Mutating a nanobody against a response regulatory domain-containing protein

The starting design is a 119-residue nanobody that lies across several helices, a strand and nearby loops of a response regulatory domain-containing protein. Its structures and binding effects all come from computation rather than measurement, and may be mistaken.

Target: MYKKVLVAEDLDTISLTVKQALESIDISNIDVAKYCDDAFLKIKKGITDNTPYDLLITDLSFKKDHRETNLHSGEDLLEAVKKIQPDIKTIVFSIEDKSYLISKLHTQLKIDAYVMKGRNSIENLKQTVHKLYHQKEIKVTLAKGSIGLIEIERYDVSLLKLLANGLSIQEISSEFNRQNCIPNSTSSIEKKINKLKIYFKATNNVHLIALTKDLGII

Starting nanobody: QVQLAETGGGLVQPGGARTLSCAASESLLLFYALGWYRQAPGKPRELVAEISNDGRTKYGDSLKGRFTISRDNAANTVNLQMNNLAPEDTALYYCNADLRIRGLLILYWGQGTQVTVSS

The two are predicted to dock like this:
Amino acid sequence: MYKKVLVAEDLDTISLTVKQALESIDISNIDVAKYCDDAFLKIKKGITDNTPYDLLITDLSFKKDHRETNLHSGEDLLEAVKKIQPDIKTIVFSIEDKSYLISKLHTQLKIDAYVMKGRNSIENLKQTVHKLYHQKEIKVTLAKGSIGLIEIERYDVSLLKLLANGLSIQEISSEFNRQNCIPNSTSSIEKKINKLKIYFKATNNVHLIALTKDLGII
Amino acid sequence: QVQLAETGGGLVQPGGARTLSCAASESLLLFYALGWYRQAPGKPRELVAEISNDGRTKYGDSLKGRFTISRDNAANTVNLQMNNLAPEDTALYYCNADLRIRGLLILYWGQGTQVTVSS
């Protein structure tokens, strides 16, 4: 299990509840920070002391008060932390449910998990921590892409983004060819779009784009 | 938002059988894994069964083959067949969905359905 955890949360009742939840899954070394600047200082101290945190759990929104701060949001904290400790595991624990923000956090800040605050959120957090810790041995599935191909690849995201930007199949093919992205034939691209429509149960390309945006895939 | 709705709970006599069903608001094909968890009063939530996107299944140690998870893609449901139920199986049963987007982990949970095995 994770050995040293930092919780960045400005509400005392939430941070206490999170700390108690982590203790219930055999995590005893838990620090809490109410401000992003304090969380960042704790991360730096851990590195300097050769006792780095292995997990950061952070909210996105921190209340502004009279205290002058350099880091104002969980996004600012994540960006700063990843610059000095890029291998730290990160969980965002937030009320935000907008799929485009989740996708942005993943693509730009490479967060490892997202837990939405709400009903059952403490149990969700506990199960997420457990799954995140144990899964790193089995990230690459050897299972064939049977009926349950769930891992969306970088190629698929690139294809969907170009399609969402209004590119025709021939324009996507030309762009992939220019980038040396393979496969890049129009027939291969059409086949992949059809596979994605089957996976998402989309009736057409517009529906596919809407679904994948709603899920935060693009 | 992914939403999960459990059905099939209720009162069962010891030795009886019951099938729980979970309907998802999104295609089951989107998920890396789907599962059932349970939580008895005063106990931690525990894995009952999980089915991965490749069809592999995993069961909680205490269940000894009495429970079977399956996926019905046509009905868009994940089902838990429970056999030879005992009072210790009394719990709130939760549907779970494991979504992966290029390694980003997001778990979704249902509201739970109560199964009560009366002695």
């Amino acid at each position: 299990m994770y050995k040293k955890v930092l919780v960045a949360e400005d509400l005392d009742t939430i941070s206490l509840t999170v700390k108690q939840a982590l203790e219930s899954i055999d995590i005893s070394n838990i620090d809490v920070a109410k401000y992003c600047d304090d969380a960042f200082l704790k991360i730096k101290k851990g590195i300097t002391d050769n006792t780095p945190y292995d997990l950061l759990i952070t909210d996105l929104s921190f209340k502004k008060d009279h205290r002058e701060t350099n880091l104002h949001s969980g996004e600012d904290l994540l960006e700063a932390v990843k610059k000095i400790q890029p291998d730290i595991k990160t969980i965002v624990f937030s009320i935000e449910d907008k799929s485009y923000l989740i996708s942005k956090l993943h693509t730009q800040l490479k967060i490892d998990a997202y837990v939405m605050k709400g009903r059952n959120s403490i149990e969700n957090l506990k199960q997420t921590v457990h799954k995140l810790y144990h899964q790193k041995e089995i990230k690459v599935t050897l299972a064939k892409g049977s009926i349950g191909l769930i891992e969306i690849e970088r190629y698929d995201v690139s294809l969907l983004k170009l399609l969402a930007n209004g590119l025709s199949i021939q324009e996507i093919s030309s762009e992939f060819n220019r980038q040396n992205c393979i496969p890049n034939s129009t027939s291969s691209i059409e086949k992949k779009i059809n596979k994605l429509k089957i996976y998402f149960k989309a009736t057409n390309n517009v529906h596919l784009i809407a679904l994948t945006k709603d899920l935060g895939i693009i | 938002q992914v939403q999960l709705a459990e059905t099939g709970g209720g009162l069962v006599q010891p030795g009886g059988a019951r099938t729980l069903s979970c309907a998802a608001s999104e295609s089951l094909l989107l998920f890396y894994a789907l599962g059932w968890y349970r939580q008895a009063p005063g106990k931690p939530r525990e894995l009952v069964a999980e089915i991965s996107n490749d069809g592999r299944t995993k069961y909680g140690d205490s269940l000894k083959g009495r429970f079977t998870i399956s996926r019905d893609n046509a009905a868009n449901t994940v089902n838990l067949q429970m056999n030879n139920l005992a009072p210790e199986d009394t719990a709130l049963y939760y549907c779970n969905a494991d979504l992966r987007i290029r390694g980003l982990l997001i778990l979704y949970w249902g509201q739970g359905t109560q199964v009560t095995v009366s002695s």

Numbering is sequential along each chain, not by an antibody scheme, and residues are the nanobody's unless assigned to the target. CDR3 makes most of the contacts, with L104 and L105 lying along the target strand at A113. E50 and D98 form salt bridges with target K131, while CDR1 reaches target Y199 to K201. Each mutant is compared with the parent sequence, the best design so far.

The mutant L29F/N53S/L105P ranks far worse, with no reliably modelled complex. L29 in CDR1 only grazes the target, and N53 in CDR2 hydrogen-bonds to the backbone of target G148. L105 makes backbone hydrogen bonds with target D112 and Y114. Proline lacks an amide hydrogen, so it may break this pairing.

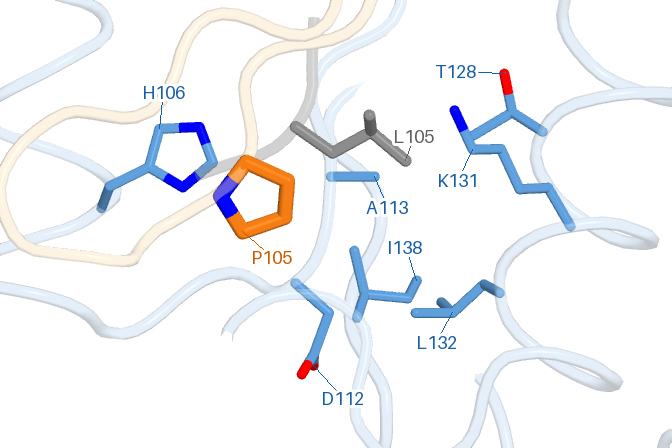
L105P near target D112, A113 and L132, with the old side chain gray, the new one orange and target residues blue. Each close-up shows one of several predicted models, with close polar atoms joined by dashes; the text follows the consensus of the predictions, so the two can differ.

L30Y/L105H is much less likely to bind, by the model, which cannot place it with certainty. L30 in CDR1 rests against target F200 and L215, and L105 against target A113, K131 and L132. More polar rings may suit these largely hydrophobic spots poorly.

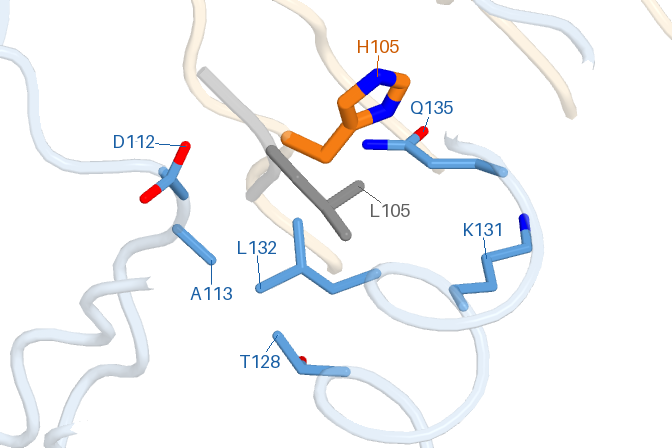
L105H, overlaid on the parent's pose, near target A113, K131 and L132.

E26N/R102Y ranks better and becomes the parent sequence. Position 26 in CDR1 remains peripheral. In CDR3, R102 lay against target H106 and V157, whereas Y102 meets target E153 and R154 and pairs backbones with target I152. Removing a positive charge near target R154 may help, although neither mutation is tested alone.

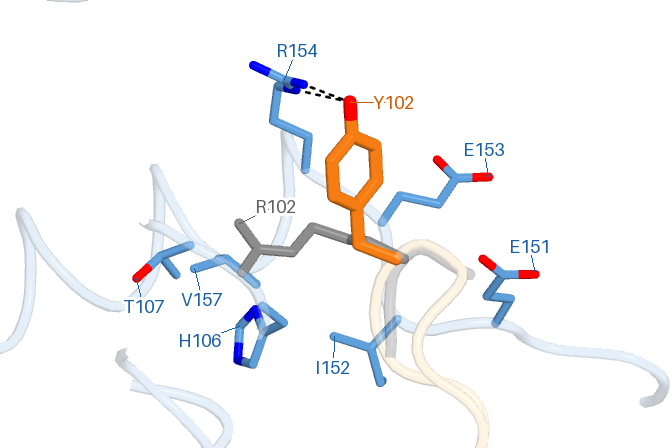
R102Y near target H106, I152, E153 and R154.

L29F/Y102W is predicted to destabilize the complex greatly. L29 touched target I147 and Y199, but F29 has no lasting partner. W102 contacts target H106, T107 and V157 while losing the backbone pairing with target I152. The nanobody moves, perhaps to accommodate the larger rings.

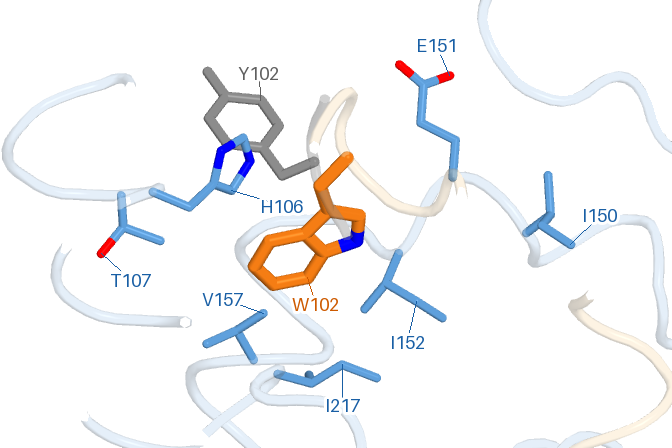
Y102W near target H106, T107, I152 and V157.

With N53S/D54S, the modelled interaction gets much weaker. In CDR2, D54 leaned on target G148 and L149; the shorter S54 loses both, and S53 only brushes target I150. The nanobody repositions and S27 in CDR1 loses its hydrogen bond to target Y199, so the effect appears to spread beyond CDR2.

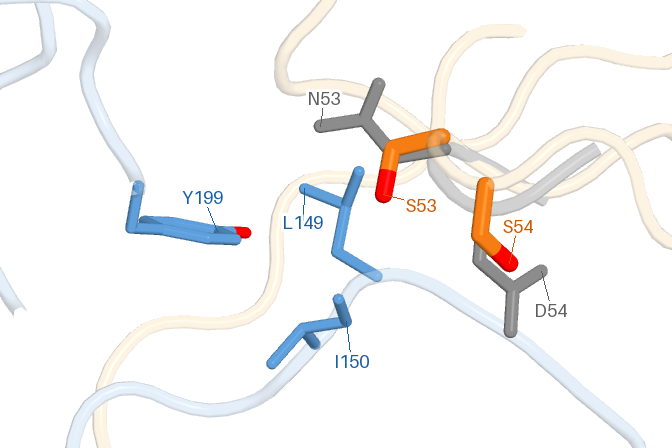
N53S/D54S near target L149 and I150, with the parent overlaid on the mutant's pose.

S27R/S52T/N53P ranks far worse. P53 gains contact with target I150, but T52 loses serine's light touch on target L149, and the binding position changes. R27 keeps neither the hydrogen bond to target Y199 nor the contact with target K201. A long, positive side chain may fit badly beside that lysine.

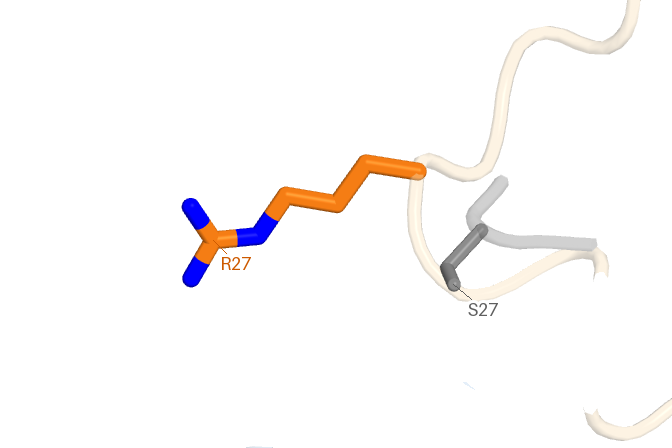
S27R, with the parent overlaid on the mutant's pose and no target residue near enough to draw.

For E50Y/R100Q, the model makes binding much less likely. Y50 in CDR2 trades the salt bridge with target K131 for contact with target L142. Q100 in CDR3 removes a like charge near that lysine, but loses the contact with target E151 and backbone pairing with target I152. These losses probably outweigh any relief, and the nanobody settles differently.

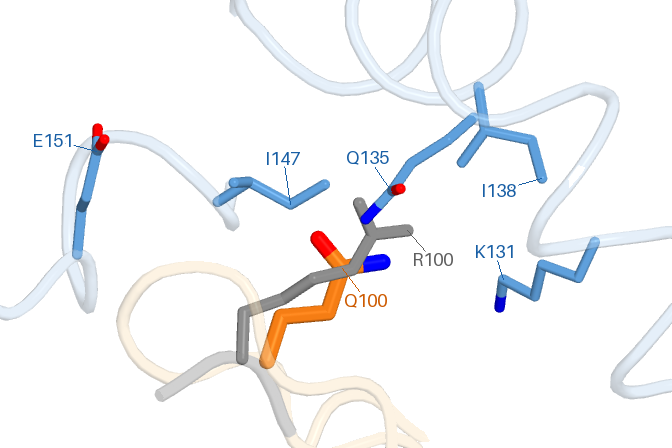
R100Q near target K131, Q135 and E151.

G103S/L107Y ranks far below the parent sequence and yields no dependable binding mode. In CDR3, G103 makes a backbone hydrogen bond to target E151, and L107 lies against target Q127 and T128. Serine may restrict a backbone shape that glycine allows, or tyrosine may crowd the helix.

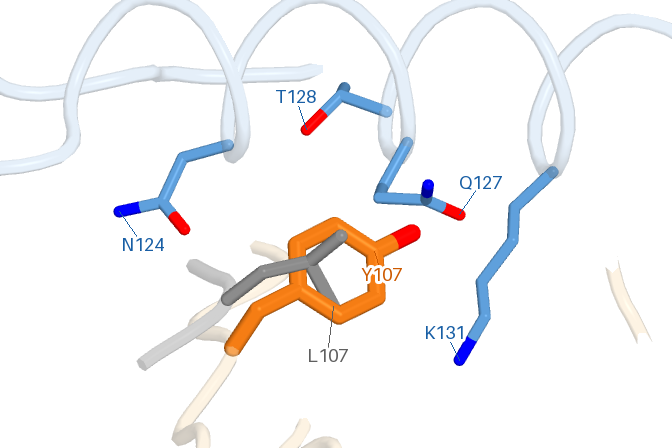
L107Y near target N124, Q127 and T128.

N53D/L107A is predicted to be strongly destabilizing, and its placement is uncertain. Aspartate brings charge to a position bordering the nonpolar target L149 and I150. Alanine is probably too short to cover target Q127 and T128 as leucine does.

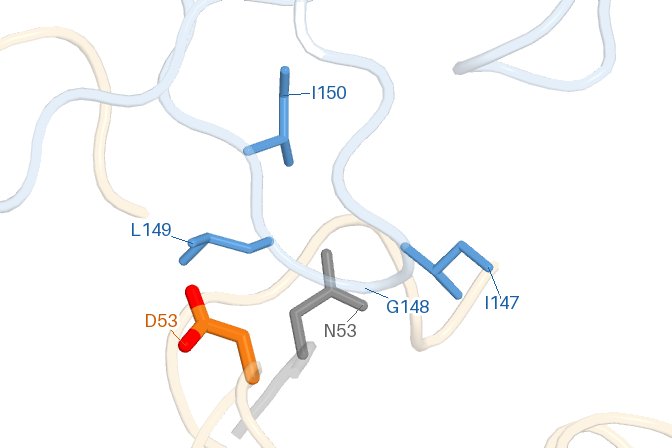
N53D near target G148, L149 and I150.

With L30I/D98E/Y102F, the modelled interaction gets stronger, and this mutant becomes the parent sequence. I30 touches target Y199 as well as F200. The longer E98 in CDR3 keeps the salt bridge and also lies against target K131. F102 retains tyrosine's contacts, adds target H106 and V157, and makes a backbone hydrogen bond to that histidine. All three conservative mutations plausibly refine the fit, but their contributions cannot be separated.

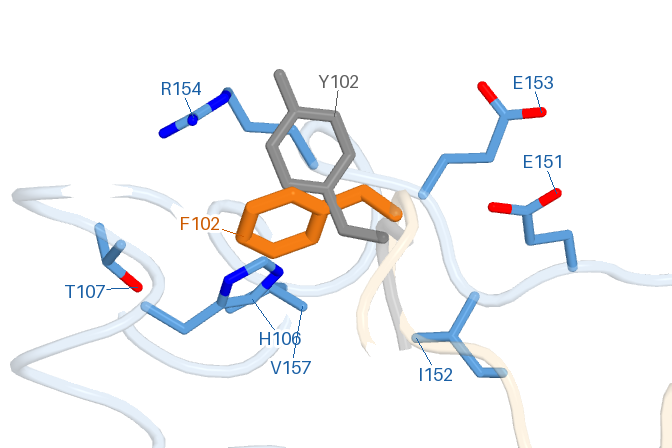
Y102F near target H106, I152, R154 and V157.

N53S/G103D ranks far worse. S53 gives up the contact with target L149. In place of glycine's backbone bond to target E151, D103 forms a salt bridge with target R154 and a hydrogen bond to target H106, but approaches the like-charged target D112. The nanobody is displaced and S27 loses its partners, so the new bonds may come at a cost to the overall fit.

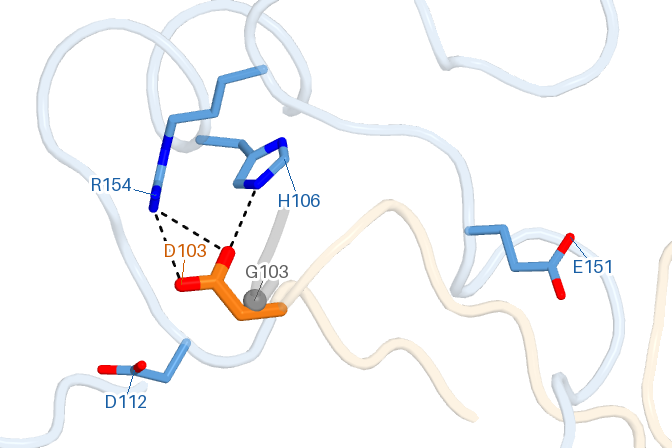
G103D near target H106, D112, E151 and R154.

The model rates Y32T/R56K/L104P much less likely to bind. T32 in CDR1 loses tyrosine's contact with target I138, while position 56 in CDR2 stays unengaged. P104 keeps leucine's neighbors, target H106, I111 and A113, and adds target I102 and Y114. The nanobody nevertheless moves and S27 leaves target F200 and K201, possibly because proline reshapes CDR3.

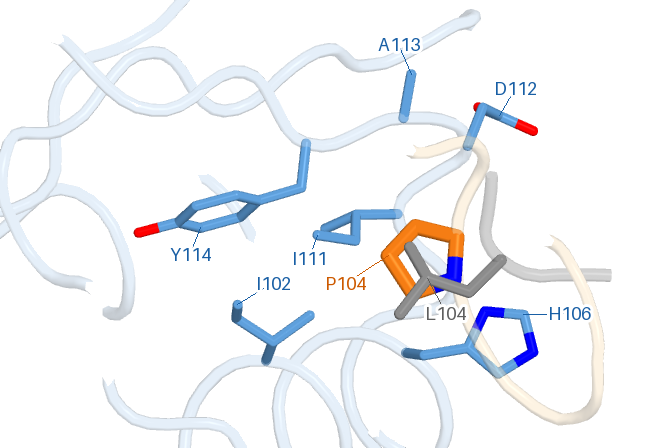
L104P near target I102, H106, I111 and A113.

Y32K/R100T/F102R is predicted to weaken the interaction sharply. K32 still touches target I138. T100, however, loses arginine's hydrogen bond to target Q135 and its reach to target I138 and E151, and R102 loses target R154 and V157. Neither position now pairs with the backbone of target I152, a likely source of the decline.

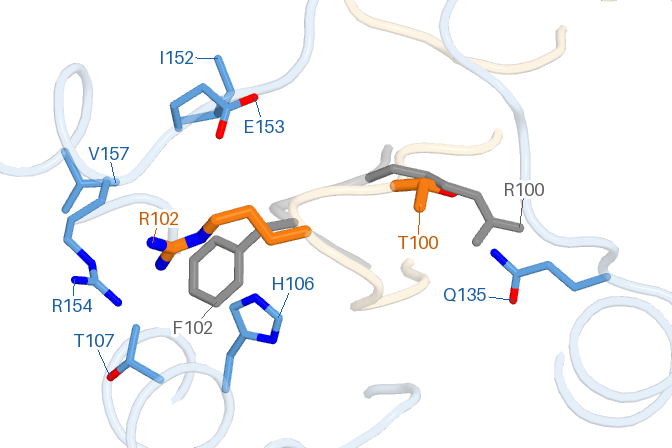
F102R and R100T near target Q135, I152, E153 and R154.

N53S/L105W/L107G ranks far worse, and the model finds no trustworthy arrangement for it. Tryptophan may overfill the leucine site by target A113 and L132, while glycine leaves no side chain to meet target Q127 and T128. Serine also shortens the residue beside target L149.

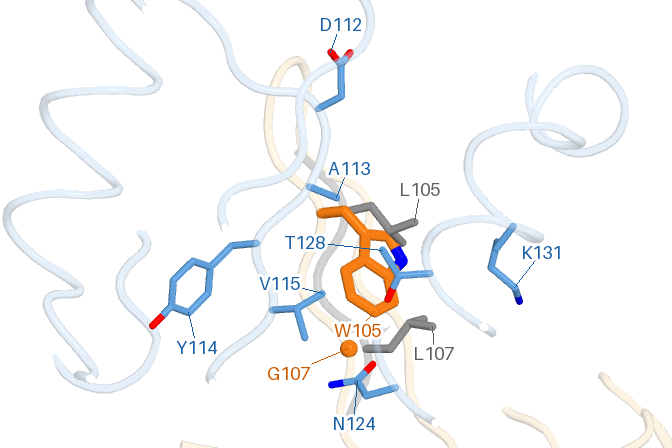
L105W and L107G, overlaid on the parent's pose, near target A113, T128 and K131.

Under N53F/R56F/G103F, predicted binding becomes much weaker, with no well-defined complex. R56 had no persistent partner, but N53 lay against target L149 and the backbone of G103 bonded to target E151. These two positions may lack room for a ring.

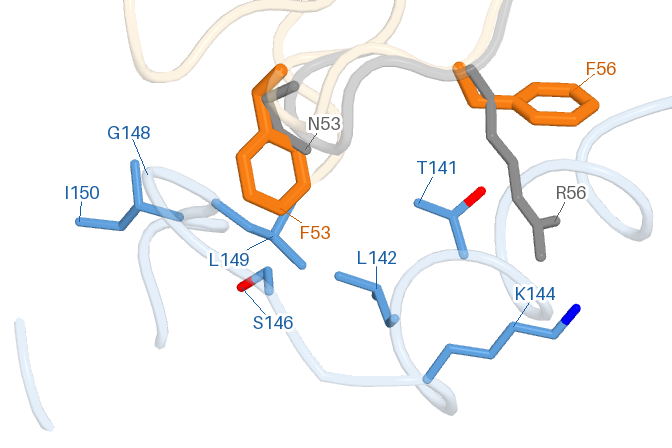
N53F and R56F, overlaid on the parent's pose, near target L142, G148 and L149.

L99Y/Y108D ranks much worse. Both CDR3 positions had little or no target contact. Y99 now touches and hydrogen-bonds to target L215, and D108 forms a salt bridge with target K98. However, R100 and I101 lose their backbone bonds to target I152 and H106, respectively, suggesting that the gains disturb the middle of the loop.

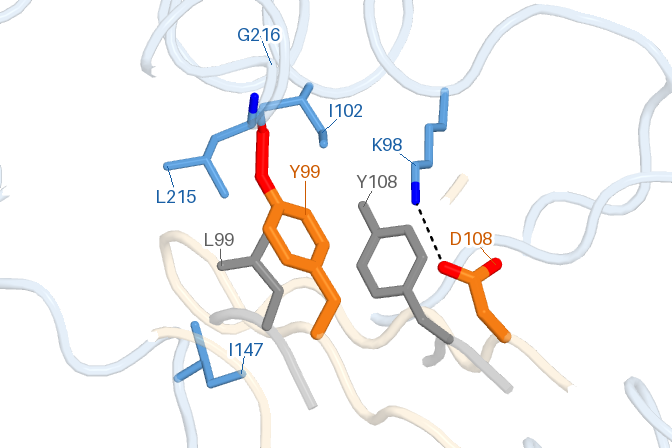
L99Y and Y108D near target K98, L215 and G216.

S27Y/R56Y/L104V is predicted to destabilize the complex severely. V104 keeps leucine's three neighbors and Y56 reaches target G145, but Y27 loses all of serine's contacts. As the nanobody reorients, L29 and I30 leave target Y199. Like arginine, tyrosine may be too large at position 27.

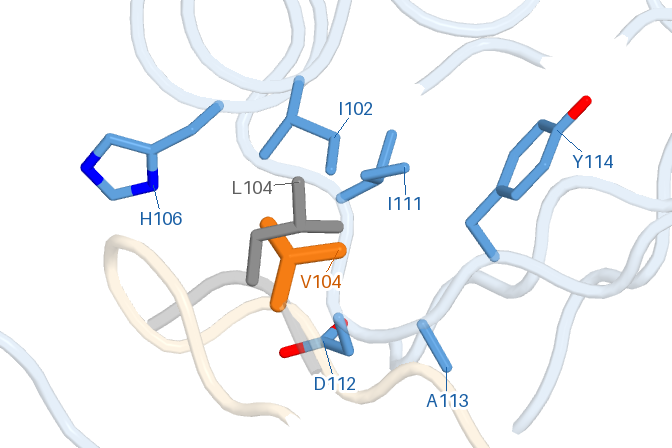
L104V near target H106, I111 and A113.

The best design carries E26N/L30I/D98E/R102F relative to the start. It ranks far better than the starting design, and its interface is predicted with confidence.

Final nanobody: QVQLAETGGGLVQPGGARTLSCAASNSLLIFYALGWYRQAPGKPRELVAEISNDGRTKYGDSLKGRFTISRDNAANTVNLQMNNLAPEDTALYYCNAELRIFGLLILYWGQGTQVTVSS

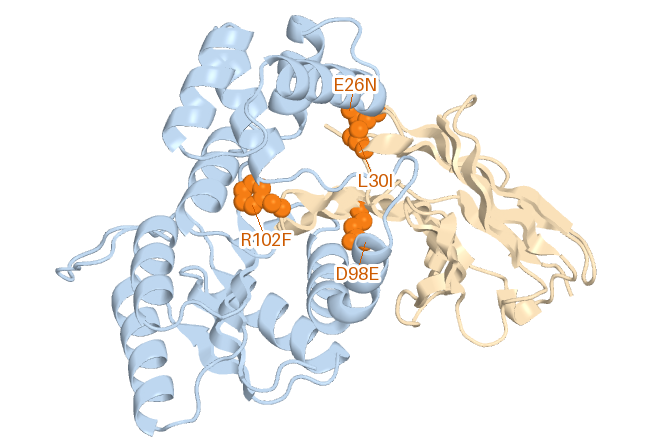
The final complex, with the target pale blue, the nanobody pale orange and side chains that differ from the start as orange spheres.

Against this target, the predictions favor a CDR3 held by backbone hydrogen bonds: R100 and F102 to target I152, G103 to target E151, and L105 to target D112 and Y114. They favor a single aromatic ring at 102, glycine at 103, and leucines at 104, 105 and 107 against the target's strand and helices. Acidic residues at 50 and 98 complement target K131, and the long R100 reaches target Q135. In CDR1, a small polar residue at 27 and aliphatic residues at 29 and 30 suit the target's Y199 to K201 patch, while CDR2 fares best with N53 retained.

The predictions disfavor bulk at 27, side chains at 103, shortening R100, replacing the CDR3 leucines, and new side-chain contacts that cost backbone bonds. Because every mutant combines mutations, each of these preferences is an inference.